# An antibody Fv against a LytTR family domain

The binder covers neighbouring strands and loops on a LytTR family DNA-binding domain-containing protein from Bacillota, a surface rich in charged and polar side chains. All structures and binding changes here are computed, not observed.

Target: MINFDDIVMFEKNSRAVNLYTKDHDIIKFYENFDDLDSRIPPNFFKTYKSYIVNLKLIHKVIPTSKSSLEIKFINFQESATLSK

Starting Fv: VH: EVQLVESGGGLVQPGGSLRLSCAASGFTISTGLMHWVRQAPGKGLEWVSAISPKLGTTYYADSVKGRFTISRDNSKNTLYLQMNSLRAEDTAVYYCARPDPSDPYRGWLFAVWGQGTLVTVSS VL: DIQMTQSPSSLSASVGDRVTITCQASQDIWDYLNWYQQKPGKAPKLLIYDATKLQTGVPSRFSGSGSGTDFTFTISSLQPEDIATYYCQQDERRDVTFGQGTKVEIK

This is the structural model for those sequences.
Amino acid sequence: MINFDDIVMFEKNSRAVNLYTKDHDIIKFYENFDDLDSRIPPNFFKTYKSYIVNLKLIHKVIPTSKSSLEIKFINFQESATLSK
Amino acid sequence: EVQLVESGGGLVQPGGSLRLSCAASGFTISTGLMHWVRQAPGKGLEWVSAISPKLGTTYYADSVKGRFTISRDNSKNTLYLQMNSLRAEDTAVYYCARPDPSDPYRGWLFAVWGQGTLVTVSS
Amino acid sequence: DIQMTQSPSSLSASVGDRVTITCQASQDIWDYLNWYQQKPGKAPKLLIYDATKLQTGVPSRFSGSGSGTDFTFTISSLQPEDIATYYCQQDERRDVTFGQGTKVEIK
């Protein structure tokens, strides 16, 4: 069992979902992102199609172009992209 | 006292194999990322591999991916690096390293280091 | 990957001198920059993390500054025991990289 507070983000990668933890674990599973989003706490935010991020663990949001942002997390090297 | 001690280094021919060990004391290796970092003679530092504390998620530098395997034995409080298909450019002192046990989430901050073990790959 | 370039590659200075080493990242790494000291025959030792923060037990003559792509490491008054090679390291990305090192010697 994984505590939601320990989840940094979910990343959709083709058919798989990658779950990233504060302990630097990556857990791969297969699930529809909309179904997943409906079952997780409200402090998680779906960025468009590719990421669901833990708002509590966001460190910085950085513009990378006119239409995209990079979301950096506390003590973490992976980031999420928010398009549009 | 927090300490890391590497062993298993030696002379090996190209294409050979070697397993390094890193014995930890003063903390439990399952509390933070554990790393291997190497330094070729007279050269700078190069990160090699890491393993996560809980589920054992592994990370590798591109230069070693497919040839090296990081692992740990929590019951022995020991980190390992299995090195296969060794090349001359793998010649280096190999250090194990980790973040401060009191602040383990900053996973790629190398606050604790061993003294290193020399691996020489030569014909 | 993110390339880290240090300047100078080596320097000689007298005891008591102010020593400055620079480190440049090939892209913005914000404050994800750490400094290590490596004395001859020894493992590296963490001195500065997050660009400016002094690791516990490190003498206050060591300091760091900068953000983004340009970083500076300073020894305010060089001591004989500071003979070492100094490395910067970024941890903005998982594929962490080190600068090539700066060797500091006493004249």
């Amino acid at each position: 069992m994984i505590n939601f507070d320990d989840i940094v983000m979910f990343e959709k990668n083709s058919r798989a979902v990658n779950l990233y933890t504060k302990d630097h674990d990556i857990i791969k599973f297969y699930e529809n992102f909309d179904d997943l989003d409906s079952r997780i706490p409200p402090n998680f935010f779906k960025t468009y199609k590719s990421y669901i991020v833990n708002l509590k663990l966001i460190h910085k949001v950085i513009p990378t172009s006119k239409s995209s942002l990079e979301i950096k997390f506390i003590n973490f090297q992976e980031s999420a992209t928010l398009s549009k | 006292e927090v300490q890391l001690v590497e062993s298993g280094g030696g002379l090996v021919q190209p294409g050979g194999s070697l397993r390094l060990s890193c014995a930890a004391s003063g903390f439990t290796i399952s509390t933070g990322l554990m790393h291997w970092v190497r330094q070729a003679p007279g050269k700078g530092l190069e990160w090699v591999s890491a393993i996560s504390p809980k589920l054992g998620t592994t990370y590798y530098a591109d230069s070693v991916k497919g040839r090296f395997t990081i692992s740990r034995d929590n019951s022995k409080n020991t980190l390992y690096l299995q090195m296969n298909s060794l090349r001359a450019e793998d010649t280096a002192v190999y250090y194990c390293a980790r973040p401060d046990p009191s602040d383990p989430y900053r996973g790629w901050l190398f606050a604790v280091w061993g003294q290193g073990t020399l691996v020489t790959v030569s014909s | 990957d993110i390339q880290m370039t240090q300047s100078p590659s080596s320097l000689s200075a007298s005891v008591g001198d102010r020593v400055t080493i620079t480190c440049q990242a090939s892209q913005d790494i914000w404050d994800y920059l750490n400094w290590y000291q490596q004395k001859p025959g020894k493992a590296p030792k963490l001195l500065i993390y997050d660009a400016t923060k002094l690791q516990t037990g490190v003498p206050s003559r060591f300091s760091g500054s900068g953000s983004g792509t340009d970083f500076t490491f300073t020894i305010s008054s060089l001591q004989p025991e500071d003979i070492a090679t100094y490395y910067c390291q970024q941890d903005e990305r998982r594929d962490v990289t080190f600068g090539q090192g700066t060797k500091v010697e006493i004249k």

Numbering is sequential along each chain. H: and L: mark the binder's heavy and light chains, and unprefixed residues belong to the target. Each trial is compared with the parent sequence, the best design so far.

## The Lys60 edge and the Asp25 strand

What is the predicted effect of L:D31E on complex formation? It is favoured, and this variant becomes the parent sequence. In CDR-L1, L:Asp31 only grazes Lys60, whereas glutamate forms a salt bridge, probably thanks to its longer reach. L:Arg94 stops packing against Glu78.

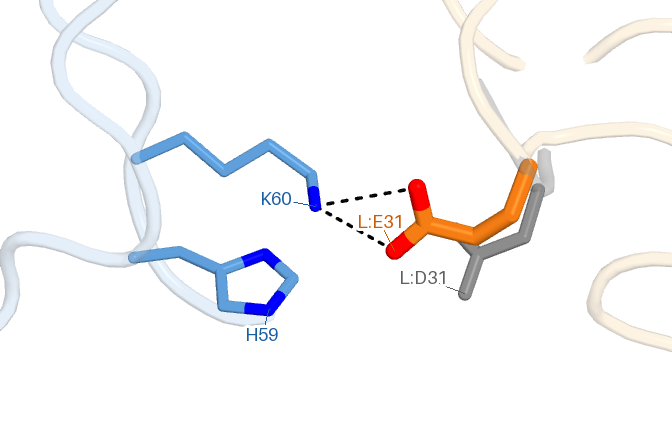
L:D31E near His59 and Lys60, with the old side chain gray, the new one orange and target residues blue. Dashes in these pictures mark polar contacts in a single prediction; some don't hold up in repeat predictions, and the text doesn't count them.

Is the variant with H:L55V, H:W108F, L:Y32E and L:D91N a stronger binder? Yes, by prediction, and all four carry forward. The smaller H:Val55 still covers Asp25 and Ile27, H:Phe108 still meets His24 and Gln77, and L:Asn91 retains a backbone hydrogen bond with Gln77. L:Glu32 gives up the tyrosine's bond to His59. These contacts do not explain the gain or single out a substitution.

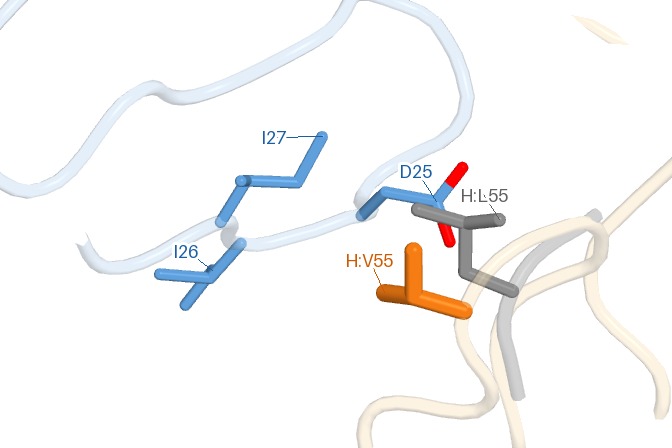
H:L55V beside Asp25, Ile26 and Ile27.

H:P53G, H:K54L, L:N91R and L:E92D: keep or toss? Toss; predicted binding worsens greatly. In CDR-H2, glycine loses the proline's packing on Asp23, and leucine cannot replace the lysine's salt bridge to it. Those losses may outweigh the new hydrogen bonds from L:Arg91 to Asn75 and L:Asp92 to Lys72.

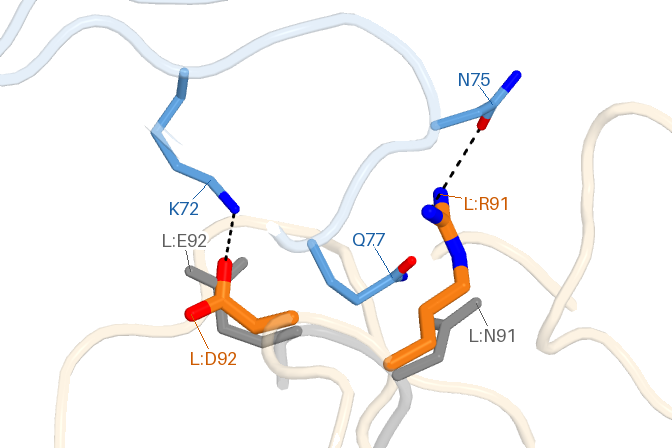
L:E92D and L:N91R with Lys72, Asn75 and Gln77.

What is predicted for H:S52A, H:P53A, H:G107L and L:R93Q together? Complex formation is disfavoured. H:Ala52 lacks the serine's hydrogen bond to Asp25, H:Ala53 still touches Asp23, and L:Gln93 remains marginal. H:Leu107 packs against Asp23, His24 and Phe76, but H:Leu33 and H:Phe108 lose His24, suggesting that the added bulk displaces existing packing.

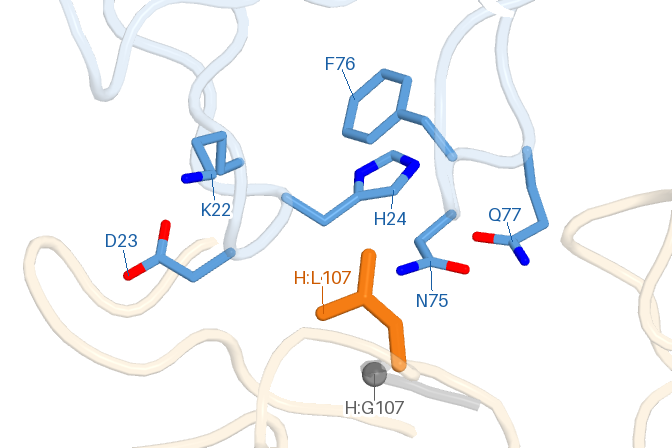
H:G107L near Asp23, His24 and Phe76.

## Around Asn75 and Lys22

Does H:R106Y make a stronger binder? No, it is predicted to be weaker. The CDR-H3 arginine hydrogen-bonds to Asn75, while tyrosine only rests against it. This amide seems to prefer a flexible hydrogen-bond donor to a ring.

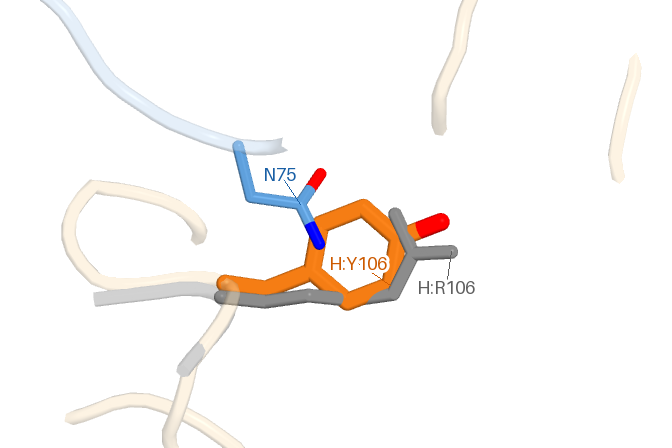
H:R106Y beside Asn75.

H:S52Y, H:K54Y, H:Y59S and H:Y105N: keep or toss? Toss; predicted binding is far worse, with no reliable placement of the Fv. The replaced residues provide hydrogen bonds to Asp25 and His24, the Asp23 salt bridge and packing on Lys22 and Asp23. Disturbing all of these together may leave too little support.

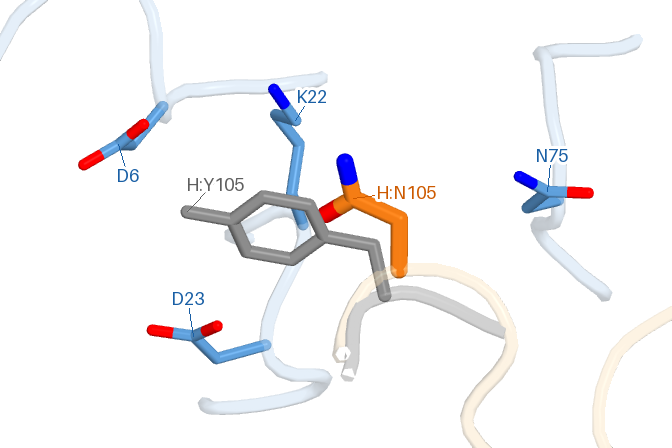
H:Y105N, overlaid on the earlier design's pose, near Lys22 and Asp23.

How are H:K54R and H:Y105L expected to affect complex formation? They disfavour it. H:Arg54 keeps the positive charge but trades the Asp23 salt bridge for a hydrogen bond to the Met1 backbone. H:Leu105 still packs on Lys22 and Asp23, though without a broad aromatic face. Either could be responsible.

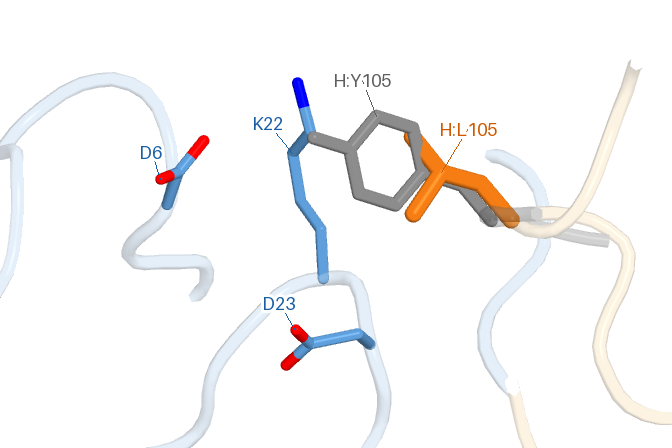
H:Y105L near Asp6, Lys22 and Asp23.

Does combining H:Y59N, H:R106S, L:N91D and L:R94N strengthen binding? No, predicted binding is much weaker, and the model settles on no dependable pose. The original residues bond to His24, Asn75, Gln77 and Glu78, respectively. Shorter side chains may fall short of their partners, and L:Asn94 has no charge to pair with Glu78.

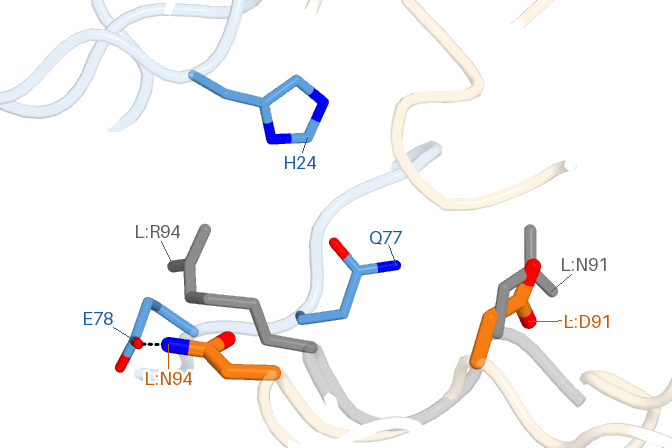
L:R94N and L:N91D near His24, Gln77 and Glu78.

## Asp25, Lys72 and His24

H:S52G with L:E92D: keep or toss? Keep; predicted binding improves, giving a new parent sequence. Glycine loses the serine's bond to Asp25, but H:Gly56 and H:Thr57 gain hydrogen bonds to that residue, perhaps because the loop has more room. In CDR-L3, L:Asp92 retains the Lys72 salt bridge and adds a backbone hydrogen bond. Neither substitution is tested alone, and L:E92D also appears in an earlier, rejected set.

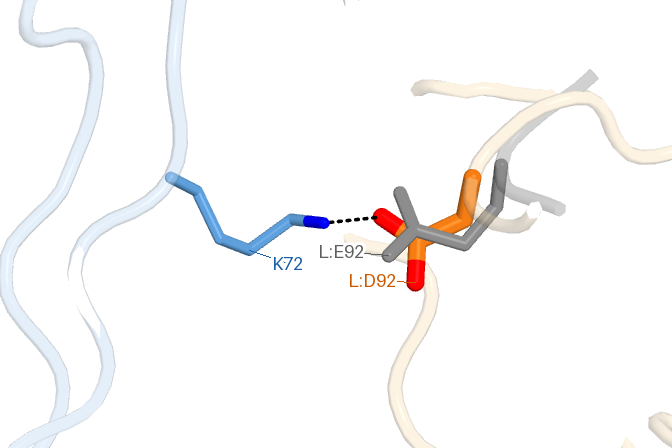
L:E92D beside Lys72.

What is the forecast for H:L33F, H:Y105M, H:F108V and L:D92N? Complex formation is strongly disfavoured, and the pose becomes uncertain. All three heavy-chain positions contact His24 in the parent sequence, so reshaping them may spoil the fit around its ring. L:Asn92 also removes the charge facing Lys72.

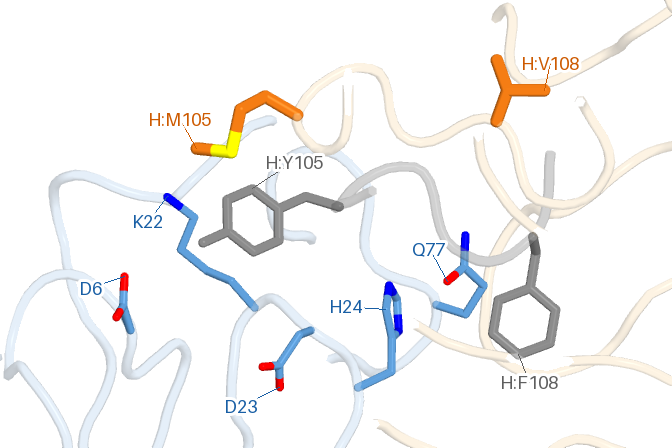
H:Y105M and H:F108V, overlaid on the earlier design's pose, near Lys22, His24 and Gln77.

Is the H:G56H, H:T57Y, H:F108H and L:W30E variant stronger? No, it is predicted to be far weaker, with no trustworthy pose. Large rings may crowd the turn where H:Gly56 and H:Thr57 hold Asp25 and, through the threonine, Ile26. The other substitutions put polar groups where aromatics pack on His24 and Gln77, and on Lys60 and Ile62.

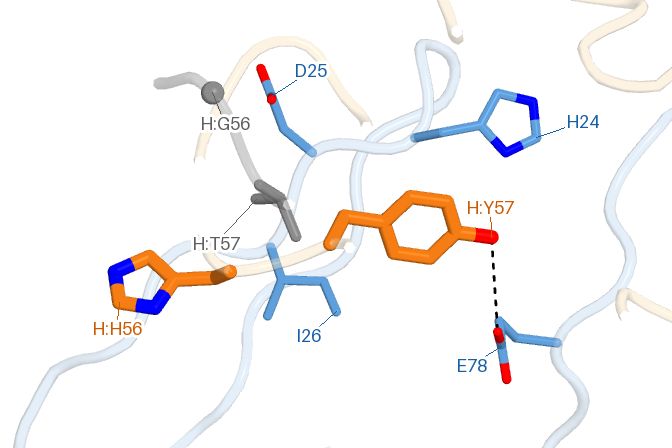
H:T57Y and H:G56H near His24, Asp25 and Ile26.

## The Lys22 and Asp23 loop

H:Y105R: keep or toss? Toss; predicted binding falls sharply. Tyrosine packs on Lys22 and Asp23 and makes a backbone hydrogen bond with His24. Arginine loses these contacts and brings positive charge close to Lys22, which probably repels it.

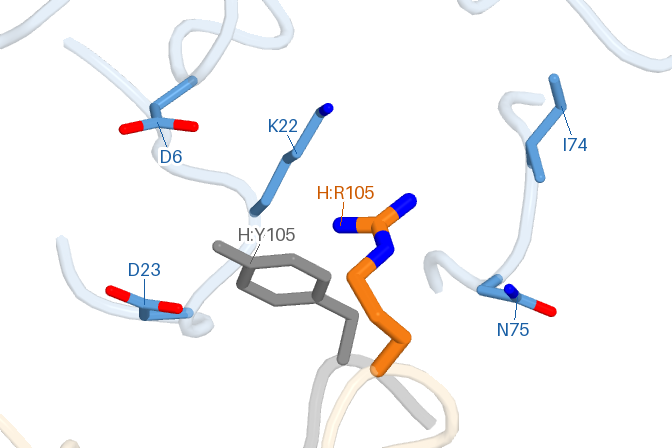
H:Y105R near Asp6, Lys22 and Asp23.

What does the model predict for H:Y105M? Complex formation is disfavoured, though less severely than with arginine. Methionine keeps the Lys22 packing and His24 bond, but exchanges Asp23 for the target's Leu57. An uncharged chain avoids repulsion yet apparently fits less well than the ring.

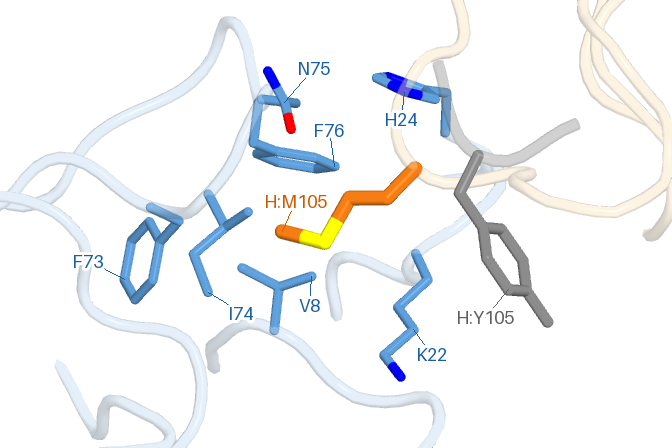
H:Y105M near Lys22, His24 and Phe76.

Does H:P53I bind more strongly? No, predicted binding weakens. Isoleucine keeps the Asp23 packing and adds a backbone-to-backbone hydrogen bond there, which proline cannot donate. However, H:Tyr105 loses its His24 bond and H:Arg106 its packing on Asn75. Proline may help position the wider interface.

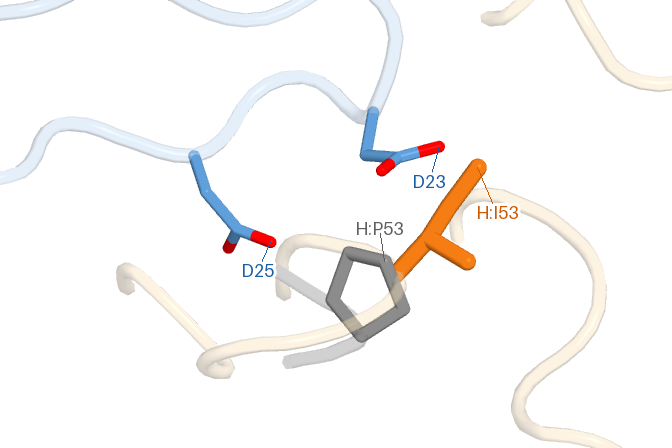
H:P53I beside Asp23 and Asp25.

## CDR-L3, Gln77 and Ile27

L:D95P: keep or toss? Keep; predicted binding improves, and this becomes the parent sequence. Neither residue makes lasting contact with the target, and both the L:Glu31 salt bridge to Lys60 and H:Arg106 packing on Asn75 disappear. Contacts do not account for the gain, although proline might stiffen CDR-L3.

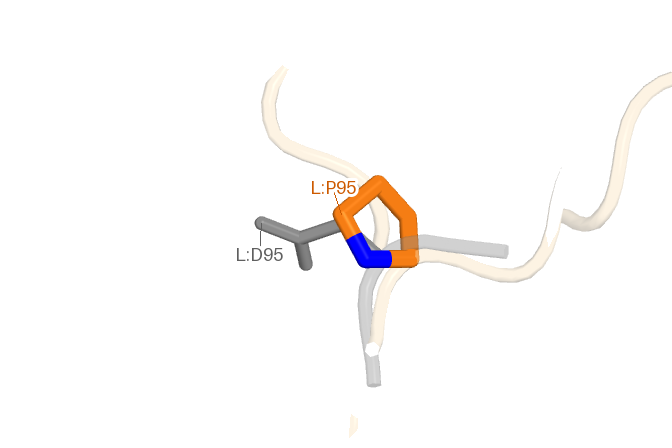
L:D95P, with no target residue close enough to be drawn.

How are H:R106G, H:F108W, L:E31D and L:Q55H predicted to affect complex formation? They strongly disfavour it. H:Gly106 loses the Asn75 hydrogen bond, and L:Asp31 loses the bond that glutamate now makes to His59. H:Trp108 adds one to Gln77, while light-chain position 55 stays out of contact. The loss resembles the other replacements of H:Arg106, but blame cannot be isolated.

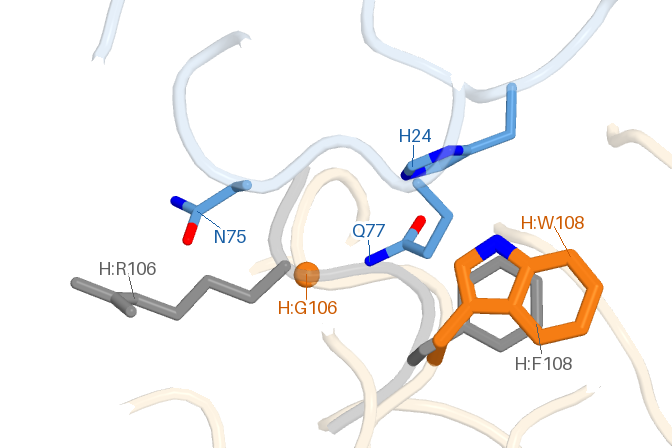
H:F108W and H:R106G near His24, Asn75 and Gln77.

Is H:V55S a stronger binder? No, it is modelled as weaker. Serine adds a hydrogen bond to Asp25 but loses Ile27, which both valine and leucine cover. Nonpolar packing appears to be worth more here than the extra polar contact.

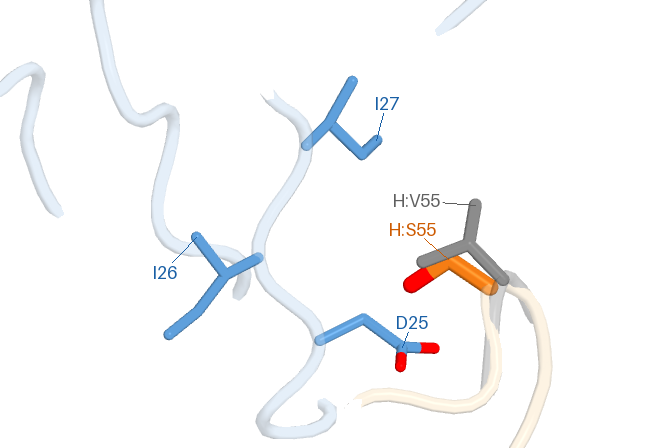
H:V55S beside Asp25, Ile26 and Ile27.

## The whole interface

The best design carries H:S52G, H:L55V, H:W108F, L:D31E, L:Y32E, L:D91N, L:E92D and L:D95P. It is predicted to bind far better than the starting Fv, with a confidently modelled interface.

Final Fv: VH: EVQLVESGGGLVQPGGSLRLSCAASGFTISTGLMHWVRQAPGKGLEWVSAIGPKVGTTYYADSVKGRFTISRDNSKNTLYLQMNSLRAEDTAVYYCARPDPSDPYRGFLFAVWGQGTLVTVSS VL: DIQMTQSPSSLSASVGDRVTITCQASQDIWEELNWYQQKPGKAPKLLIYDATKLQTGVPSRFSGSGSGTDFTFTISSLQPEDIATYYCQQNDRRPVTFGQGTKVEIK

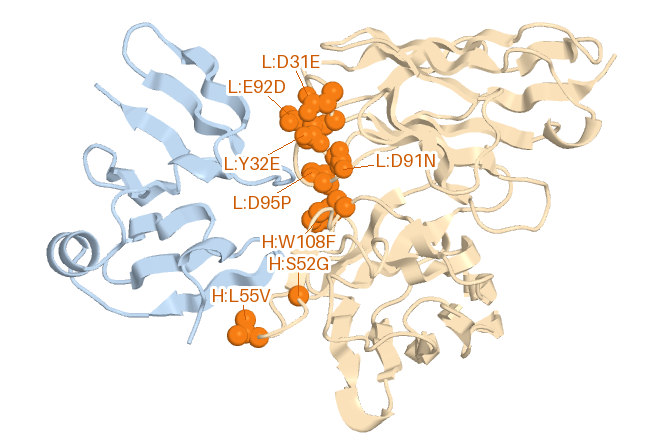
The final complex, with the target pale blue, the binder pale orange and side chains that differ from the start as orange spheres.

The predictions favour a compact CDR-H2 along Asp23 to Ile27, with rigid H:Pro53 against Asp23, nonpolar H:Val55 over Ile27, and small residues at H:52, H:56 and H:57 allowing hydrogen bonds to Asp25. In CDR-H3, they favour aromatic H:Tyr105 against Lys22 and the donor H:Arg106 at Asn75. H:Leu33 and H:Phe108 pack on His24, while H:Tyr59 bonds to its backbone.

Complementary charges complete the modelled interface: H:Lys54 with Asp23, L:Asp92 with Lys60 and Lys72, L:Arg93 with Glu70, and L:Arg94 with Glu78. Evidence for these pairs comes only from contacts and grouped substitutions, whereas L:Glu31 near His59 and Lys60, and L:Pro95 outside the contact area, each help alone.

The predictions argue against positive charge beside Lys22, a small polar residue over Ile27 and, less certainly, added bulk around His24 or Asp25. They also discourage gaining a hydrogen bond at the expense of established packing.